# Reshaping a minibinder against a family 9 glycosyl transferase

The target, a family 9 glycosyl transferase or one domain of it: MLLIAPWCKKLINGKENPKNYPWWPELISLIDEPIIQVGVAGELQLVPDFRQNLSIAELTKLLSISRTWISCDSFFQHLAWDVGKPGIVLWSVSDPKIFGHPENTNLLKDRSCLAPNQFLWWEQTEHDKEKFVRPEQVIPHLR

The starting minibinder, 64 residues long: GLKRIIDFEHDGKDYEIVVEQKGDRTRATLIRKDDNGRVVLEKEGPDPKEAIILVIRQFQEKIK

The binder docks mainly through its first strand and its helix. Binder I6, F8, I52, I53 and I56 cover a largely nonpolar patch formed by target I56, F75, H78 and W81, and binder R57 makes a salt bridge with target D82. The binder's N-terminal loop lies against target F119 and L120, while the far end of the strand reaches target N53 and S55. Note that each chain has an I56.

All structures and effects on binding here are a prediction model's guesses, presumably reasonable but never measured. Each variant is compared with the baseline, the best design up to that point.

## 1. R4K/K49N

Swapped into the starting design, R4K/K49N is predicted to impair binding. Binder R4 rests on target F99, F119 and W122 and hydrogen bonds to the Q118 backbone. Lysine keeps only F99, and its new salt bridge with target D73 comes with a like charge nearby, target K19. Binder N49 gains a hydrogen bond to the target G100 backbone. The arginine's lost aromatic packing may outweigh these gains, though neither replacement is isolated.

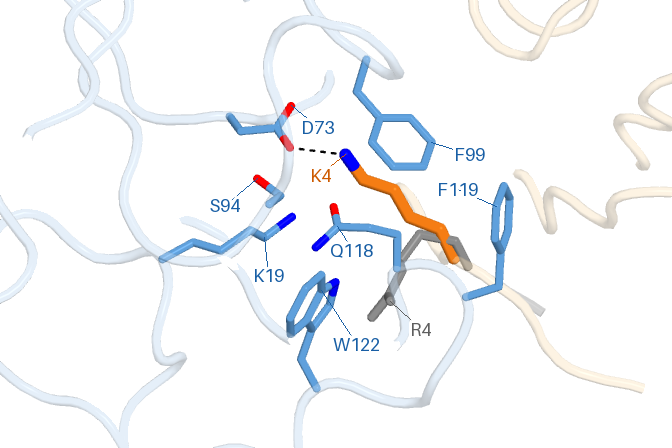
Binder R4K, with the old side chain gray, the new one orange, and target residues including K19, D73, F99 and W122 blue. These views use one predicted model apiece and draw its polar contacts as dashes; some don't hold up in repeat predictions, and the text doesn't count them.

## 2. D7E/I52N

Predicted affinity after D7E/I52N falls far below that of the baseline. Beforehand, binder D7 touches target K9 and binder I52 lies against target H78. The variant cannot be docked reliably, so there are no new contacts to read. A polar amide on the helix's nonpolar face is the more drastic chemical change, and my first suspect.

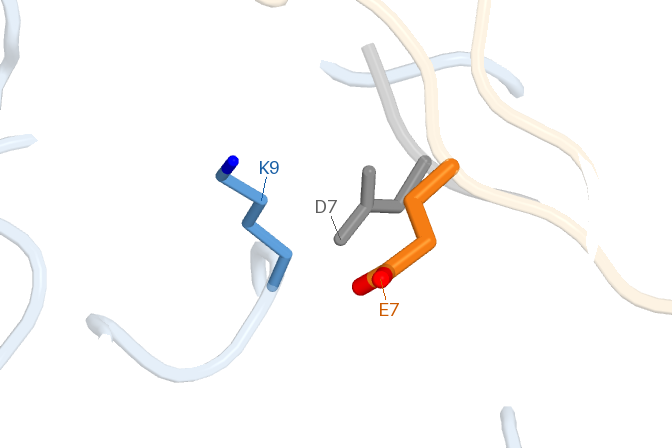
Binder D7E beside target K9.

## 3. F8L/I52F

In the F8L/I52F variant, the modelled interaction is greatly weakened, and the binder's placement becomes uncertain. The pair removes the binder ring that covers target I56 and F75 and adds one beside target H78. Both replacements are hydrophobic, which suggests that this patch selects for shape as well.

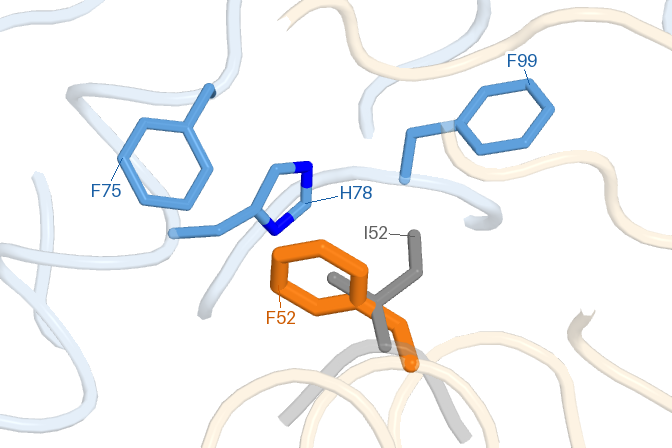
Binder I52F with target F75, H78 and F99.

## 4. I52D/I56N

Engineered into the baseline, I52D/I56N sharply loosens predicted binding. Both binder isoleucines contact target H78, and the one at 56 also meets target F75. No dependable complex emerges, but burying a carboxylate and an amide here would presumably cost them their hydration while giving up nonpolar packing.

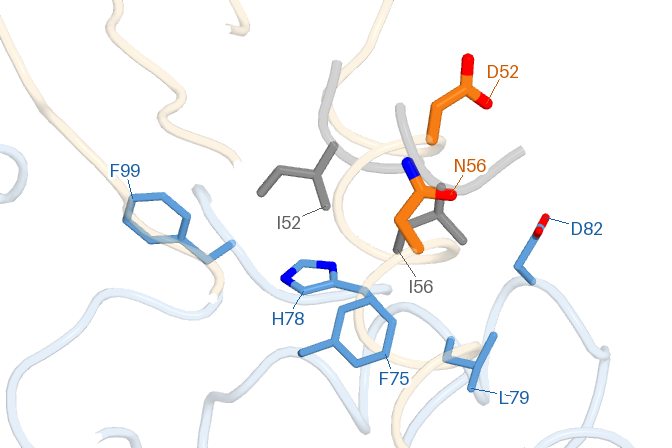
Binder I52D/I56N laid onto the baseline's pose, near target F75, H78, L79, D82 and F99.

## 5. E9Y/I52L

Introducing E9Y/I52L impairs computed binding. Binder Y9 keeps the glutamate's contact with target N53 and adds V40, while binder L52 meets target H78 as the isoleucine does. These contacts do not explain the loss.

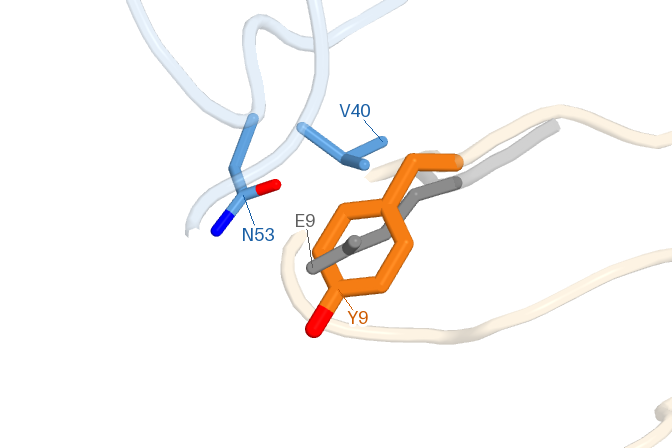
Binder E9Y with target V40 and N53.

## 6. E9Q/P48A

With E9Q/P48A, expected affinity stands above that of the baseline, and both replacements are carried forward. Binder position 9 loses its charge and shifts from target N53 to V40. In the helix, binder A48 keeps the proline's contacts with target F99 and F119 but leaves I98. A small side chain may sit more comfortably against those rings, or the strand may benefit from a neutral amide; the pair cannot tell us which.

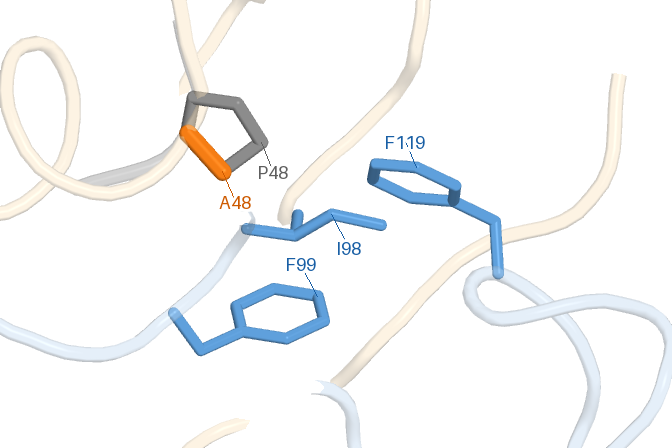
Binder P48A with target I98, F99 and F119.

## 7. L2A/A48M

The L2A/A48M variant has a much weaker predicted interaction than the new baseline. Binder position 2 moves from target L120 to F119, and binder M48 trades target F99 for I98. Binder Q21 also leaves target F119, and binder K49 switches its hydrogen bond from the target K97 backbone to that of G100. This looks like a long side chain displacing its neighbours, although the trimmed loop residue may contribute.

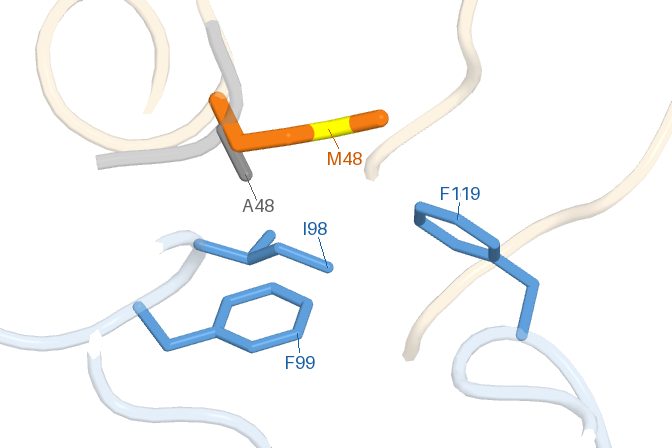
Binder A48M with target I98, F99 and F119.

## 8. R4L/Q9T

Built into the baseline, R4L/Q9T loosens modelled binding. Binder L4 still lies against target F99 and W122, but its side chain cannot make arginine's hydrogen bond to the target Q118 backbone. Binder position 9 returns from target V40 to N53. Nonpolar packing alone may be insufficient at position 4, though the threonine could share the cost.

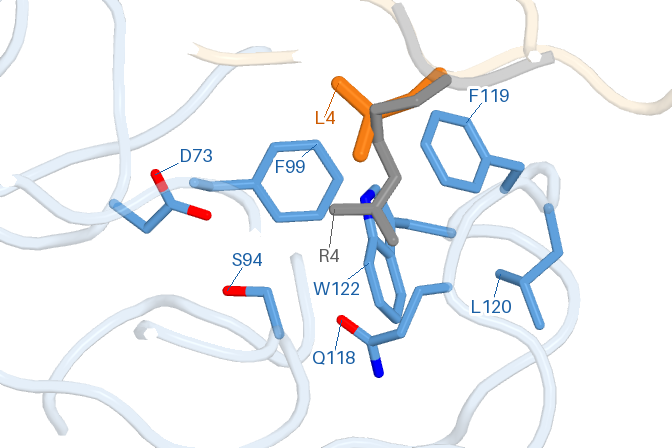
Binder R4L among target residues including F99, Q118 and W122.

## 9. L2Y/K49Y

Swapping in L2Y/K49Y is predicted to impair binding severely. Binder Y2 keeps target L120 and adds N117 and F119. Binder Y49 stays on target H101, but the lysine's hydrogen bond to the target K97 backbone gives way to a main-chain bond with target I98. The contacts hardly account for so large a drop.

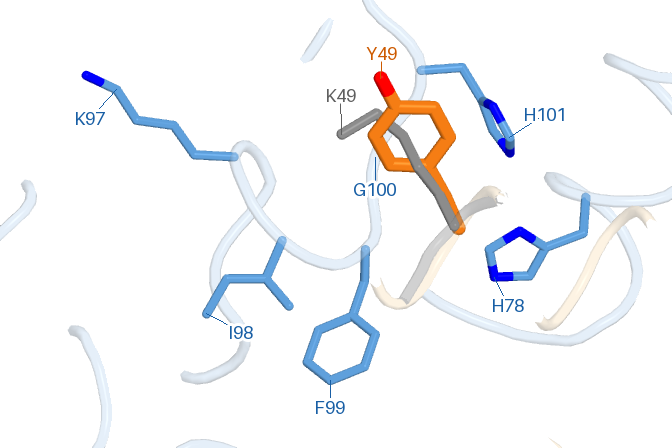
Binder K49Y with target H78 and K97 through H101.

## 10. D7W/K49Y

Computed affinity after D7W/K49Y lies far below the baseline's. On the strand, binder W7 retains target K9 and adds V40, while binder Y49 again exchanges the bond to target K97 for one to I98. Two large losses now share this tyrosine, suggesting that a rigid ring suits this stretch of the target less well than a flexible lysine.

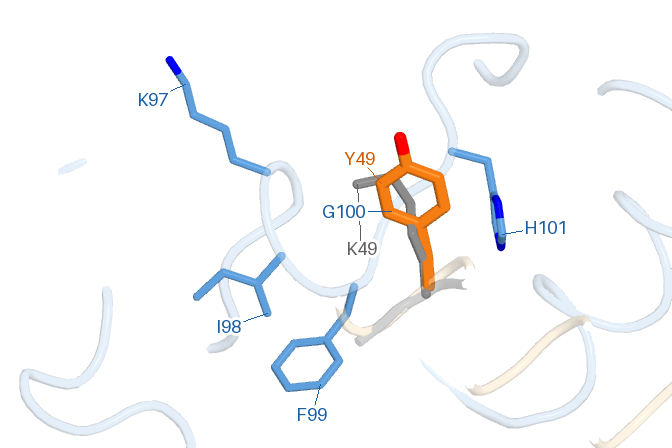
Binder K49Y beside target K97 through H101.

## 11. L2H/K3H

In the L2H/K3H variant, the predicted interaction is roughly preserved, and the baseline stays as it is. Binder H2 only grazes target N117, F119 and L120, where leucine sits against L120. Binder H3, replacing a loosely engaged lysine, contacts target W121 and makes a main-chain hydrogen bond with F119. The changes may cancel, or these loop side chains may matter little.

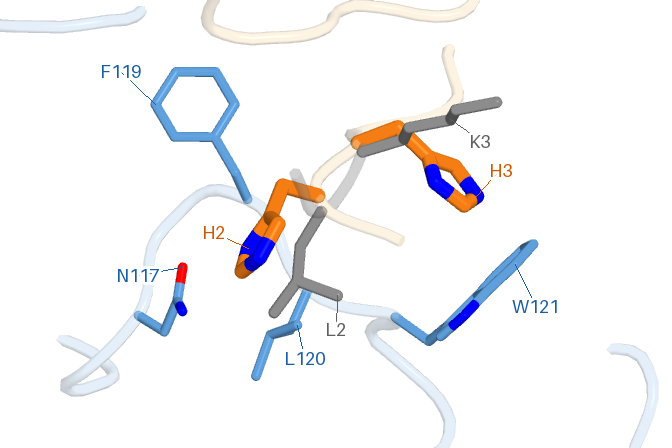
Binder L2H/K3H with target N117, F119, L120 and W121.

## 12. I5L/K49Y

Placed in the baseline, I5L/K49Y greatly loosens expected binding. Binder I5 normally touches target W121, and binder K49 engages target K97 and H101, but the variant has no trustworthy docking to compare. Suspicion of the tyrosine grows, without clearing the leucine.

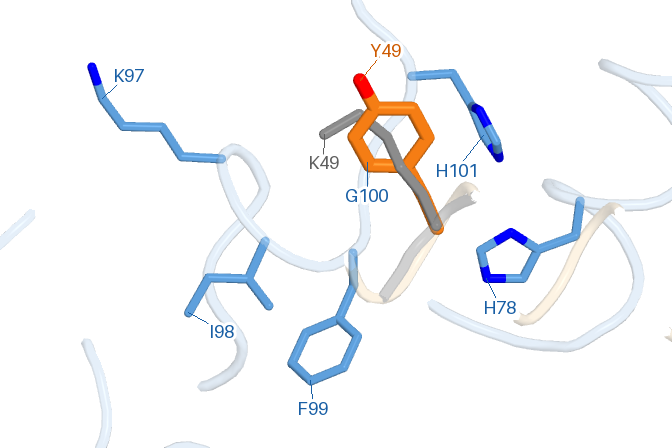
Binder K49Y near target residues including H78, K97 and H101.

## 13. L2I/I53E

The L2I/I53E change strongly impairs modelled binding. Binder I2 keeps target L120 and adds F119. Binder E53 retains the isoleucine's neighbours, target H78, W81 and H101, and even hydrogen bonds to H101. However, it puts a negative charge near target D82, and binder R57 loses its packing against that aspartate. Repulsion plausibly outweighs the new bond.

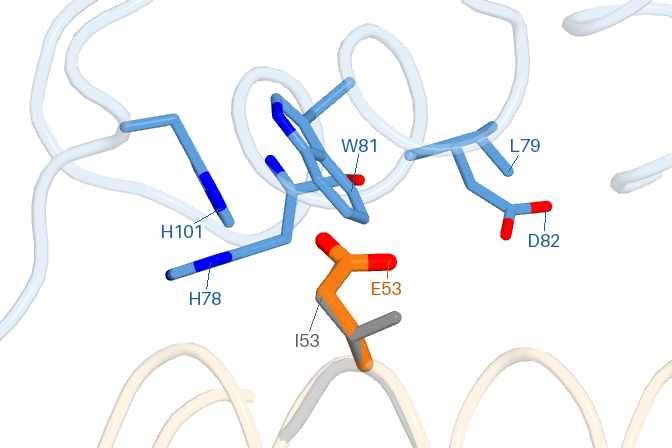
Binder I53E with target H78, L79, W81, D82 and H101.

## 14. A48F/Q60E

After A48F/Q60E, predicted affinity stands far below that of the baseline. Binder E60 still touches target I56, but replaces glutamine's hydrogen bond to target D82 with a meeting of like charges. Binder F48 adds target I98 to F99 and F119, yet binder Q21 loses target F119, as it does with methionine at 48. Repulsion and crowding are both credible causes.

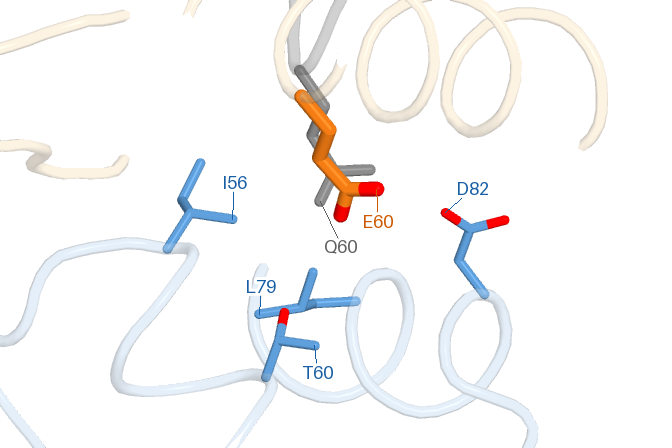
Binder Q60E with target I56, T60, L79 and D82.

## 15. F8L/R57I

With F8L/R57I, the computed interaction is weakened. Binder L8 holds target F75 but no longer reaches target I56, and binder I57 gives up the salt bridge to target D82, scarcely brushing it. Binder R4 gains contacts along target N117 to F119 and moves clear of target K19, apparently without making up the difference.

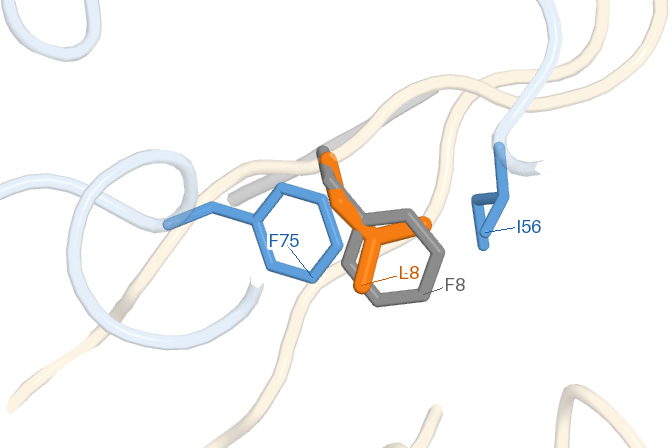
Binder F8L with target I56 and F75.

## 16. I6A/R57Y

Engineered into the baseline, I6A/R57Y is expected to loosen binding greatly. Binder A6 still touches target F75, though with less surface to offer than isoleucine. Binder Y57 loses the salt bridge to target D82 and finds no stable partner. Elsewhere, binder K3 gains target Q118 and F119, while binder R4 and Q9 leave target F99 and V40, respectively. Thinner packing and the missing ion pair could both contribute.

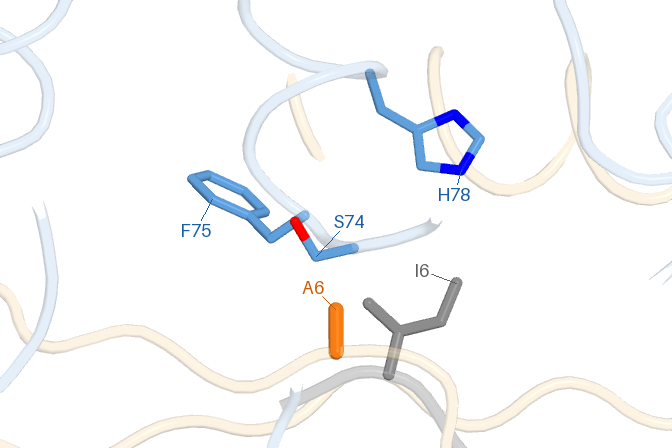
Binder I6A with target S74, F75 and H78.

## 17. D7P/H10N

Swapped into the baseline, D7P/H10N boosts predicted binding, and both replacements are kept. Binder P7 stays against target K9. Binder N10 preserves histidine's contact with target S55 and its hydrogen bond to the target I56 backbone, and now packs against that residue too. Binder Q9 leaves target V40 to hydrogen bond with the target N53 and L54 backbone, and binder I17 reaches target F75. Proline's rigidity or the smaller asparagine may help the strand settle closer.

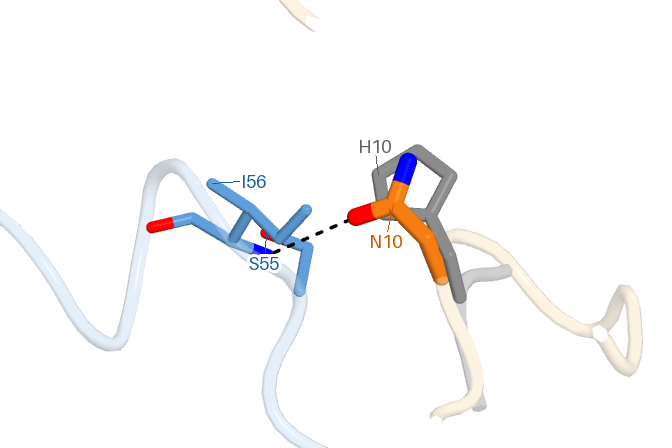
Binder H10N with target S55 and I56.

## 18. K3Y/I56Q

Modelled affinity after K3Y/I56Q drops far below that of the updated baseline. Binder Y3 keeps the main-chain bond to target F119 and adds W121. Binder Q56 stays on target F75, trades H78 for L79 and hydrogen bonds to target D82, while binder Q9 loses its bonds to target N53 and L54. As with asparagine, an amide at binder position 56 probably substitutes poorly for nonpolar packing, though neither is tested alone.

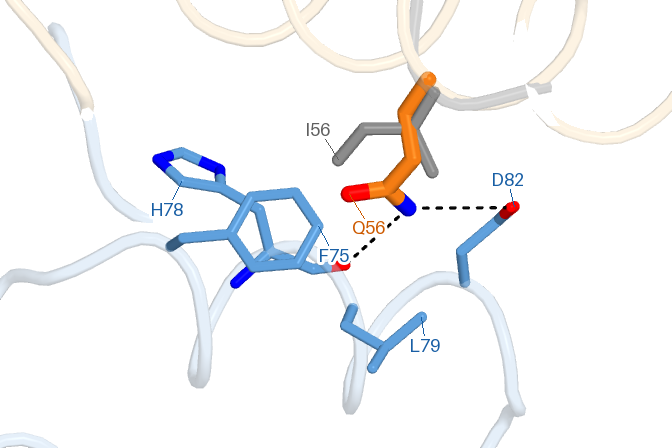
Binder I56Q with target F75, H78, L79 and D82.

## What the predictions favor

The best design is variant 17, which carries E9Q/P48A and D7P/H10N and is predicted to bind far better than the start.

Its sequence: GLKRIIPFQNDGKDYEIVVEQKGDRTRATLIRKDDNGRVVLEKEGPDAKEAIILVIRQFQEKIK

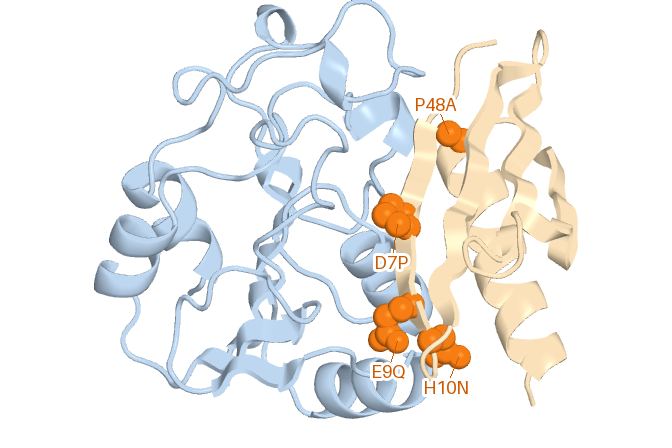
The whole final complex, with the target pale blue, the binder pale orange and side chains that differ from the start as orange spheres.

Because every replacement comes paired with another, preferences at single positions are inferences. The predictions favor a closely fitted nonpolar centre: phenylalanine at binder position 8 and isoleucines at 6, 52, 53 and 56, covering target I56, F75, H78 and W81. Around it, they favor polar side chains that engage the target backbone, with binder R4 reaching target Q118, binder K49 reaching target K97, and amides at binder 9 and 10 alongside target N53 to I56. Binder R4 also packs against aromatic rings and pairs with target D73, while binder R57 pairs with target D82. Proline at binder 7 and a small alanine at 48 accompany the gains, and loop positions 2 and 3 appear to allow some variation.

The predictions argue against polar or reshaped side chains in the centre, acids at binder 53 or 60 near target D82, bulk at binder 48, tyrosine at 49, and giving up the arginine at 4 or 57. An added contact or hydrogen bond is, on its own, a poor guide to predicted affinity at this site.